# Minibinder design against a Diploptera punctata lipocalin-family protein

The binder covers a mixed surface of the target, where hydrophobic side chains from loops, strands and short helices lie among acidic residues and lysines. The target is a lipocalin/cytosolic fatty-acid binding domain-containing protein from Diploptera punctata, and the sequence may represent one domain of it.

Target sequence: MCSIVHLASVKCQCDLGEAVKYDPEMVEGNSYVGYSAPSLFDNLKRVSMEFKLVGETYESVITLTFKNETKPKKYDSTWKITKNGDRDVKVPELPDLDAVYRIVAAKENKYIIFRGCPEISQGKPLMFIETREKCPDETALKKAVDDLNLDYKFENFTRDKTVNC

Starting 81-residue minibinder: KKKSFAEEKFKKNIKEFRKLMREIKEIRNKGDPSSSESKSIIKILKKEMKKIAKQMEKYFEKHDGDDKIKDQLAIMQIFVP

The predicted pose of the binder on its target:
Amino acid sequence: MCSIVHLASVKCQCDLGEAVKYDPEMVEGNSYVGYSAPSLFDNLKRVSMEFKLVGETYESVITLTFKNETKPKKYDSTWKITKNGDRDVKVPELPDLDAVYRIVAAKENKYIIFRGCPEISQGKPLMFIETREKCPDETALKKAVDDLNLDYKFENFTRDKTVNC
Amino acid sequence: KKKSFAEEKFKKNIKEFRKLMREIKEIRNKGDPSSSESKSIIKILKKEMKKIAKQMEKYFEKHDGDDKIKDQLAIMQIFVP
């Protein structure tokens, strides 16, 4: 059990940050994942997600292409909306992606910024940005990320370089 | 049905890889991750993770057509530099 008083330089557990309210229906449809910190894009490219809200759970299809491959692959996932508005994500065929994610910033019909602590990030927070547009307004994203005053600034995010804008 | 010795070794490697991930997480959460001691230990653990990943890839190369294992290995090591 960690004490907050003496651990300013050490995180005792993953801090998801402050949640924002976001209309669950506004998540539905297709979105692109073109930005992350730490980088997903050393190993993945052309990541997108399709969401369908069924009760309090999204049925989602993740489309991605692995590095050095050309054919995209699809993975079913569920994103259960928790009581505090987080997303409990399960990916049965890729269970190492399972994690709880918080929405820390969002703009309807533009972007959603998620923050979580999946096991694969080994205690570091993972942030990623879903956008409706394949080539979104990066000035808006930079302001949204930097205003969070969290451990990542927008320049710490890696962009999927295979997306041509 | 009997599993081969190589298949059992592969499963042990997956388990050990995940254990090392959790050890790094504990150092970052409970220790001082900026200290030279913590950085040195994390570096050693990551080097062992890379060694195990290489062993798992050799097993995968011998089991043609098992795309689920290939995909899982790629995801497991996404954040191993």

The binder meets this surface mainly through helix 1, helix 3 and its C-terminal loop. All structures are computed, and every effect on binding comes from calculation rather than experiment. Each variant is made from, and compared with, the best design so far.

## R18N

Binder R18, in helix 1, forms a salt bridge with target D96. Changing it to asparagine is predicted to be very damaging, and the starting design stays.

The variant cannot be placed reliably on the target. Asparagine is shorter and neutral, so losing the charge pair is a likely cause.

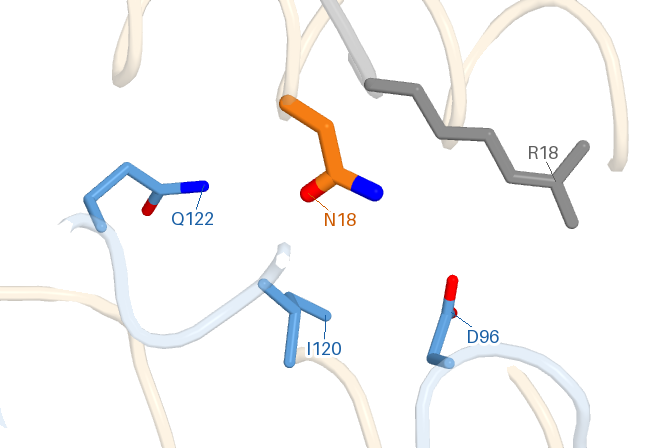
R18N near target D96, I120 and Q122, with the old side chain in gray, the new one in orange and target residues in blue. Each close-up shows one of several predicted models, with close polar atoms joined by dashes; only those that persist from model to model count as bonds in the text.

## K25N, P33F, D67K and Q77H

Binder K25 pairs with target E119 and lies against Q122 and G123. D67 only grazes target K73, while P33 and Q77 make no lasting contact. Together, the changes are expected to hurt badly and are dropped.

The binding geometry becomes uncertain. A lost salt bridge, a lysine near target K73 or an altered loop could each contribute.

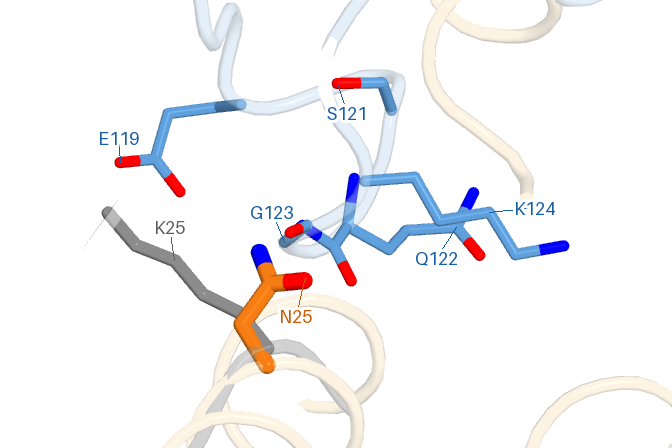
K25N, overlaid on the earlier design's pose, beside target E119 and S121 through K124.

## R22Y, R28Y, D32N and M76N

Binder R28 hydrogen-bonds to the backbone of target Q122 and rests on G123 and the like-charged K124. M76 contacts target D96, R22 brushes E119, and D32 has no steady partner. The modelled interaction gets much weaker, so none of these changes is kept.

No dependable complex emerges. Tyrosine may be unable to reproduce R28's backbone bond, but that change is not tested separately.

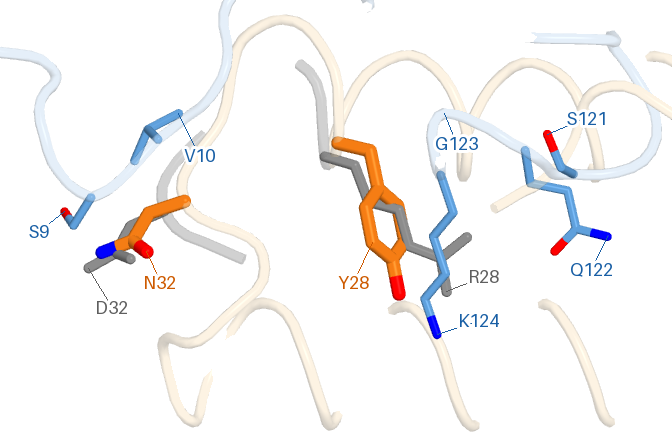
R28Y and D32N, overlaid on the earlier design's pose, near target S9, V10 and S121 through K124.

## E26N

Binder E26 sits in helix 1 without a steady target contact. With asparagine here, predicted binding is essentially unchanged, and the starting design stays.

N26 also makes no lasting contact, which probably explains why the charge matters little.

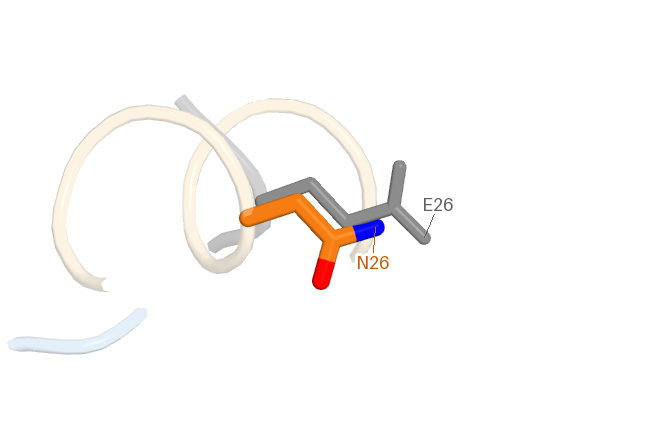
E26N, with no target residue close enough to draw.

## I24L, I75S, M76F and V80I

Binder I75, in helix 3, nestles among target L44, F66, L94 and L97. M76 contacts target D96, I24 rests on Q122, and V80 just reaches Q122. This set is predicted to weaken binding greatly and is discarded.

The model finds no trustworthy placement. A small polar serine in a hydrophobic patch is a plausible culprit, though the other changes may share the blame.

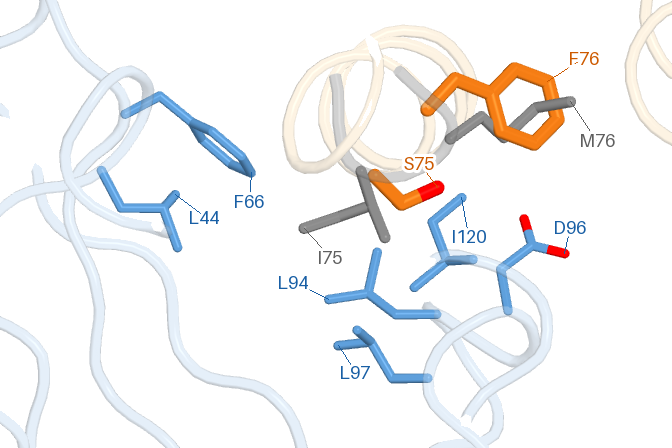
I75S and M76F with target L44, F66, L94, D96, L97 and I120.

## D71Q

Binder D71, in helix 3, lies against target F66, K73 and Y75, with a salt bridge to K73 and a hydrogen bond to Y75. Glutamine reduces predicted binding, so D71 stays.

Q71 keeps the hydrogen bond and still touches F66 and K73, but loses the salt bridge and the packing against Y75. This suggests that the negative charge is useful here.

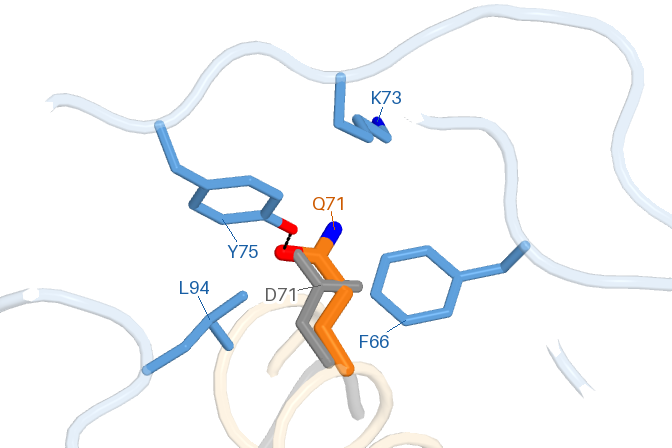
D71Q among target F66, K73, Y75 and L94.

## Q77I

Binder Q77, at the end of helix 3, has no steady target partner. Isoleucine is predicted to be advantageous, and this variant becomes the best design so far.

I77 has no partner either. Binder I75 gains contact with target D96, while binder M21 loses its packing on target I120 and binder D71 its packing on target Y75. These shifts do not clearly explain the gain, which may arise within the binder.

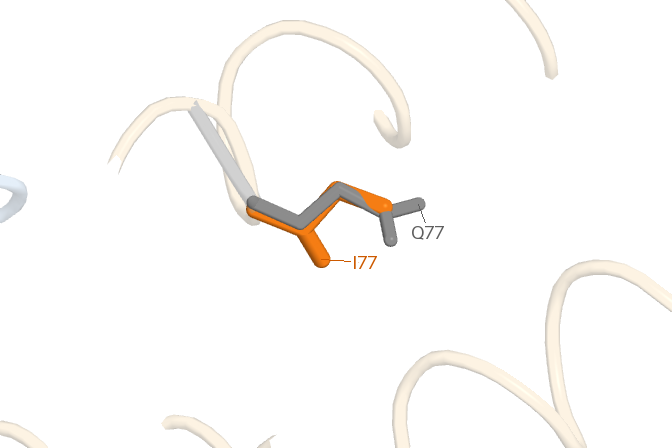
Q77I, with no target residue near enough to show.

## F79L

Binder F79, in the C-terminal loop, sits among target P38, L40, I120, S121 and L126. Leucine is expected to hurt severely and is not adopted.

L79 rests only on target D96 and I120, and binder I75 loses contact with target L44. Leucine is hydrophobic too, but apparently cannot span the site as the aromatic ring does.

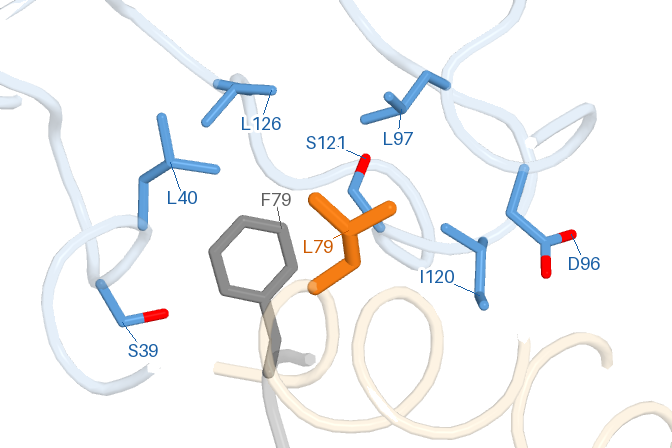
F79L with target S39, L40, D96, L97, I120, S121 and L126.

## I24V

Binder I24, in helix 1, leans on target Q122. Valine is predicted to be tolerated but offers no clear gain, so the Q77I design stays.

V24 still reaches Q122, suggesting that the extra carbon is dispensable. The salt bridge from binder K70 to target E69 and the backbone hydrogen bond between binder I78 and target N43 disappear at little apparent cost.

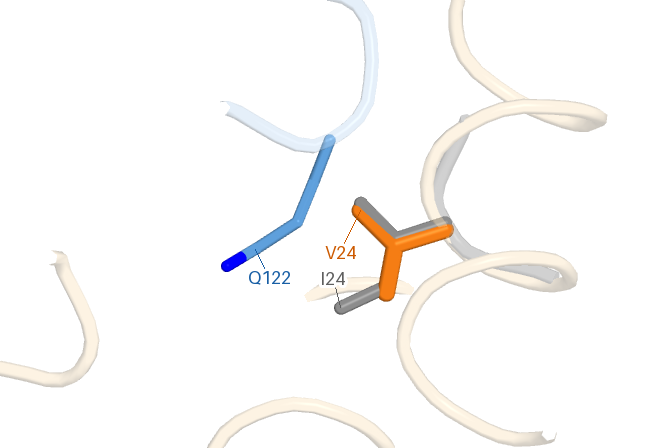
I24V beside target Q122.

## I24V, K25A, F60V and D67Q

Binder I24 and K25 both touch target Q122, and K25 also contacts G123 and pairs with E119. F60 in helix 2 and D67 in helix 3 have no steady partner. Predicted binding is improved, and these changes join Q77I in the best design so far.

V24 and A25 both rest on Q122, and Q67 hydrogen-bonds to target E69 as binder K70 loses its salt bridge there. Target E119 now pairs with binder R18 and touches M21, which may make up for the missing lysine. I24V was neutral alone, but no single change can be credited.

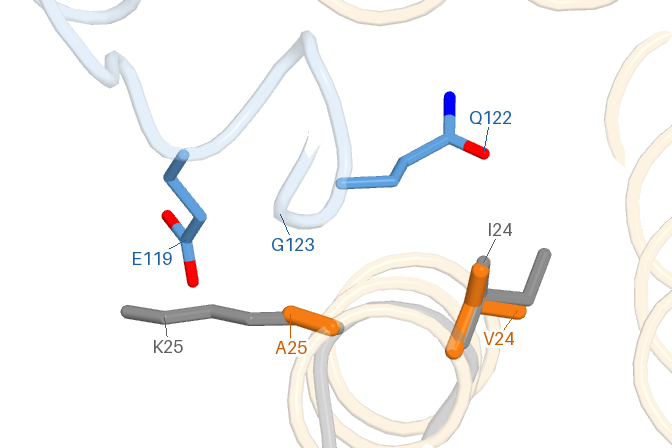
K25A and I24V near target E119, Q122 and G123.

## M21A

Binder M21, in helix 1, lies across target E119, I120 and Q122. The modelled interaction gets weaker with alanine, so methionine is retained.

A21 scarcely reaches these residues, and binder R18 loses its salt bridge to E119. The long side chain probably fills space that new contacts elsewhere do not make up for.

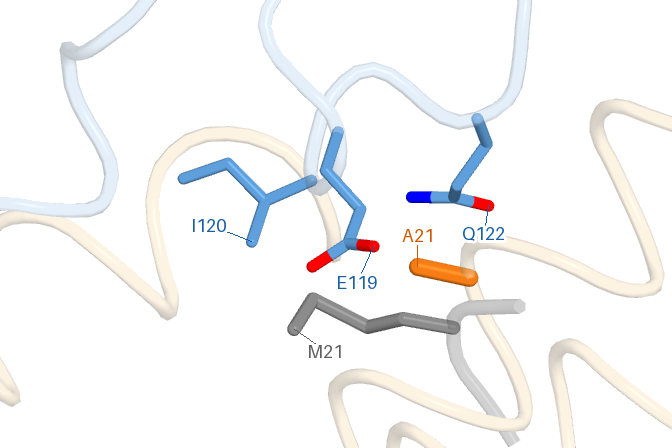
M21A facing target E119, I120 and Q122.

## R18N, R22H, D71E and F79I

Binder R18 pairs with target D96 and E119, R22 with E119, and D71 with K73. F79 contacts target P38, S39, L40, I120, S121 and L126. The combination is predicted to be highly damaging and is set aside.

N18 loses steady contact, H22 trades the salt bridge for a hydrogen bond, and I79 reaches only P38, I120 and S121. E71 keeps its bonds to target K73 and Y75. The earlier single changes point to positions 18 and 79 as likely causes.

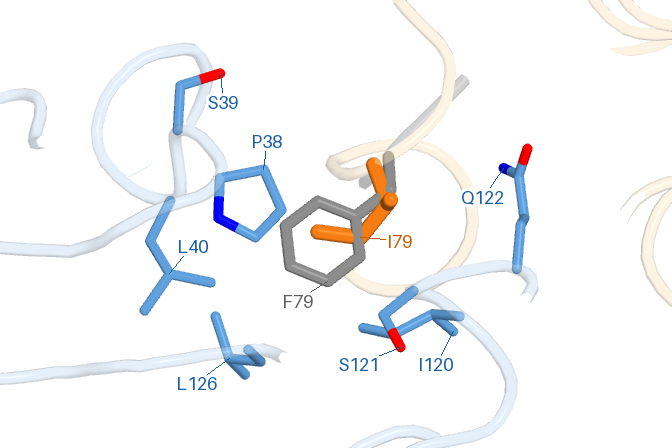
F79I with target P38, S39, L40, I120, S121, Q122 and L126.

## K46R

Binder K46, in helix 2, makes only glancing contact with target Q122. Arginine leaves predicted binding about the same and is not carried forward.

R46 hydrogen-bonds to Q122, but a bond at the edge of the interface may gain little over one to water.

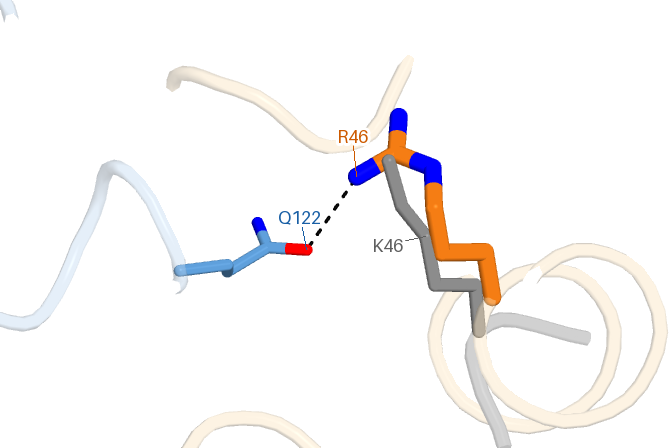
K46R next to target Q122.

## A53L

Binder A53, in helix 2, makes no steady target contact. Leucine is predicted to weaken binding sharply, so alanine stays.

L53 makes none either, yet binder R18, Q67 and Q72 lose their bonds to target E119, E69 and E93, respectively, while F79 gains a backbone bond with Q122. The bulkier side chain may disturb how the binder's helices fit together.

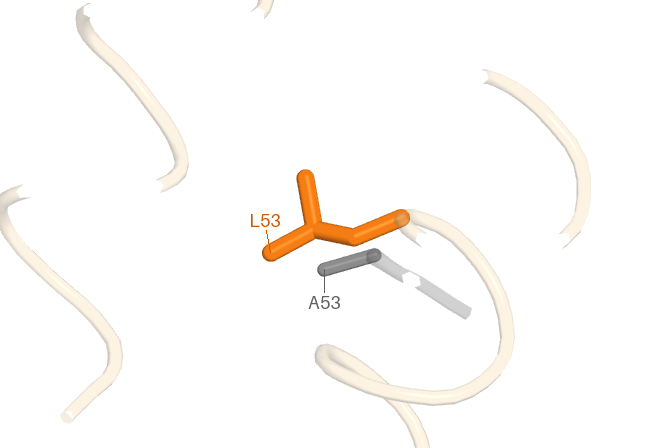
A53L, with no target residue within drawing range.

## K15M

Binder K15, in helix 1, has no lasting contact with the target. Methionine is expected neither to help nor to hurt, and is not kept.

M15 also stays clear of the interface, consistent with a position that does not need its charge.

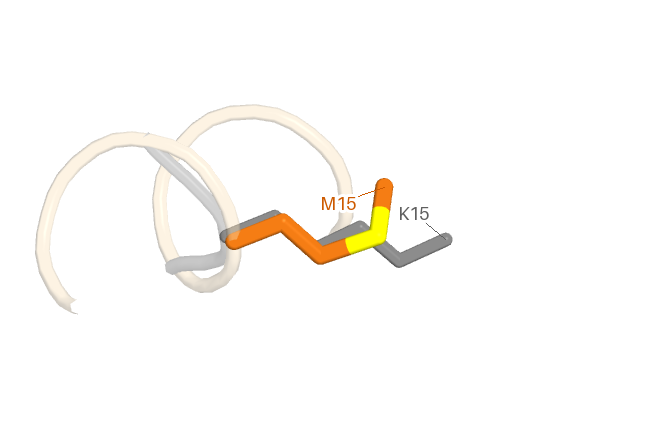
K15M, with no target residue close enough to appear.

## K46M, M49I, D71A and M76Y

In helix 2, binder K46 brushes target Q122 and M49 rests against it. D71 bonds to target K73 and Y75, and M76 contacts D96. Predicted binding is greatly reduced, and the best design so far stands.

The variant has no reliable bound arrangement. Alanine can make neither of D71's polar interactions, a concern supported by D71Q, though the other changes may also matter.

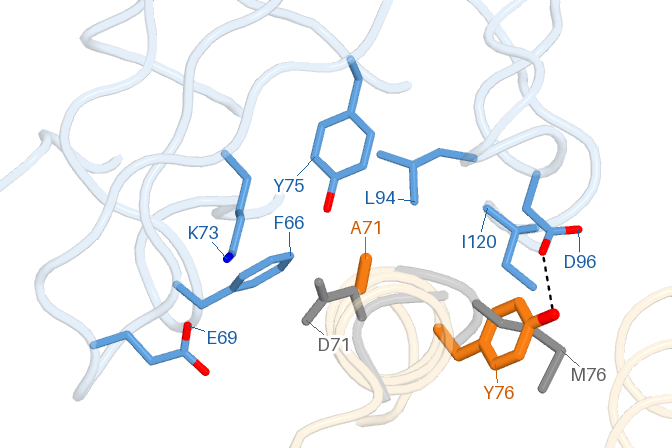
D71A and M76Y with target F66, E69, K73, Y75, L94, D96 and I120.

## The final design and what the target wants

The best design overall carries I24V, K25A, F60V, D67Q and Q77I. It is predicted to bind far better than the starting design, with a confidently modelled interface.

Final sequence: KKKSFAEEKFKKNIKEFRKLMREVAEIRNKGDPSSSESKSIIKILKKEMKKIAKQMEKYVEKHDGDQKIKDQLAIMIIFVP

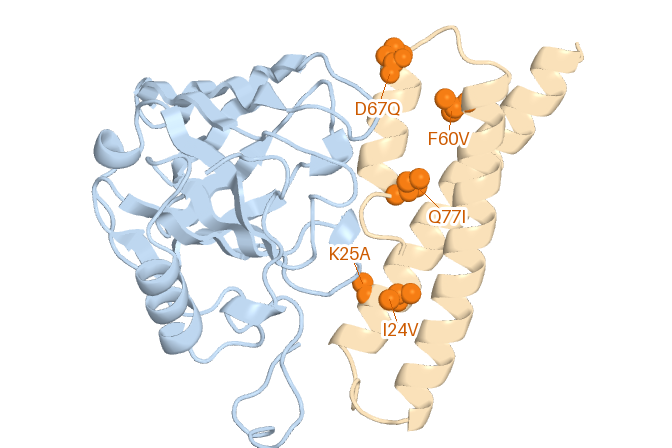
The final complex, with the target in pale blue, the binder in pale orange and side chains that differ from the start as orange spheres.

The predictions favor a hydrophobic center flanked by matched charges. Single changes support an aromatic ring at binder position 79, between target L40, I120 and L126, and a long nonpolar side chain at 21. They also support arginine at 18, facing target D96 and E119, and an acid at 71, facing target K73 and Y75.

Binder I75 and I78 cover the hydrophobic patch around target L44, with M76 beside target D96 and R28 on the backbone of target Q122. Their importance is less certain, since I78 is never changed and the others change only in groups.

The models accept small side chains at binder positions 24 and 25 in the final combination, favor isoleucine over glutamine at 77, and tolerate the changes tried at 15, 26 and 46. They argue against neutralizing 18 or 71, shrinking 21 or 79, and adding bulk at 53, even though that position makes no steady contact with the target.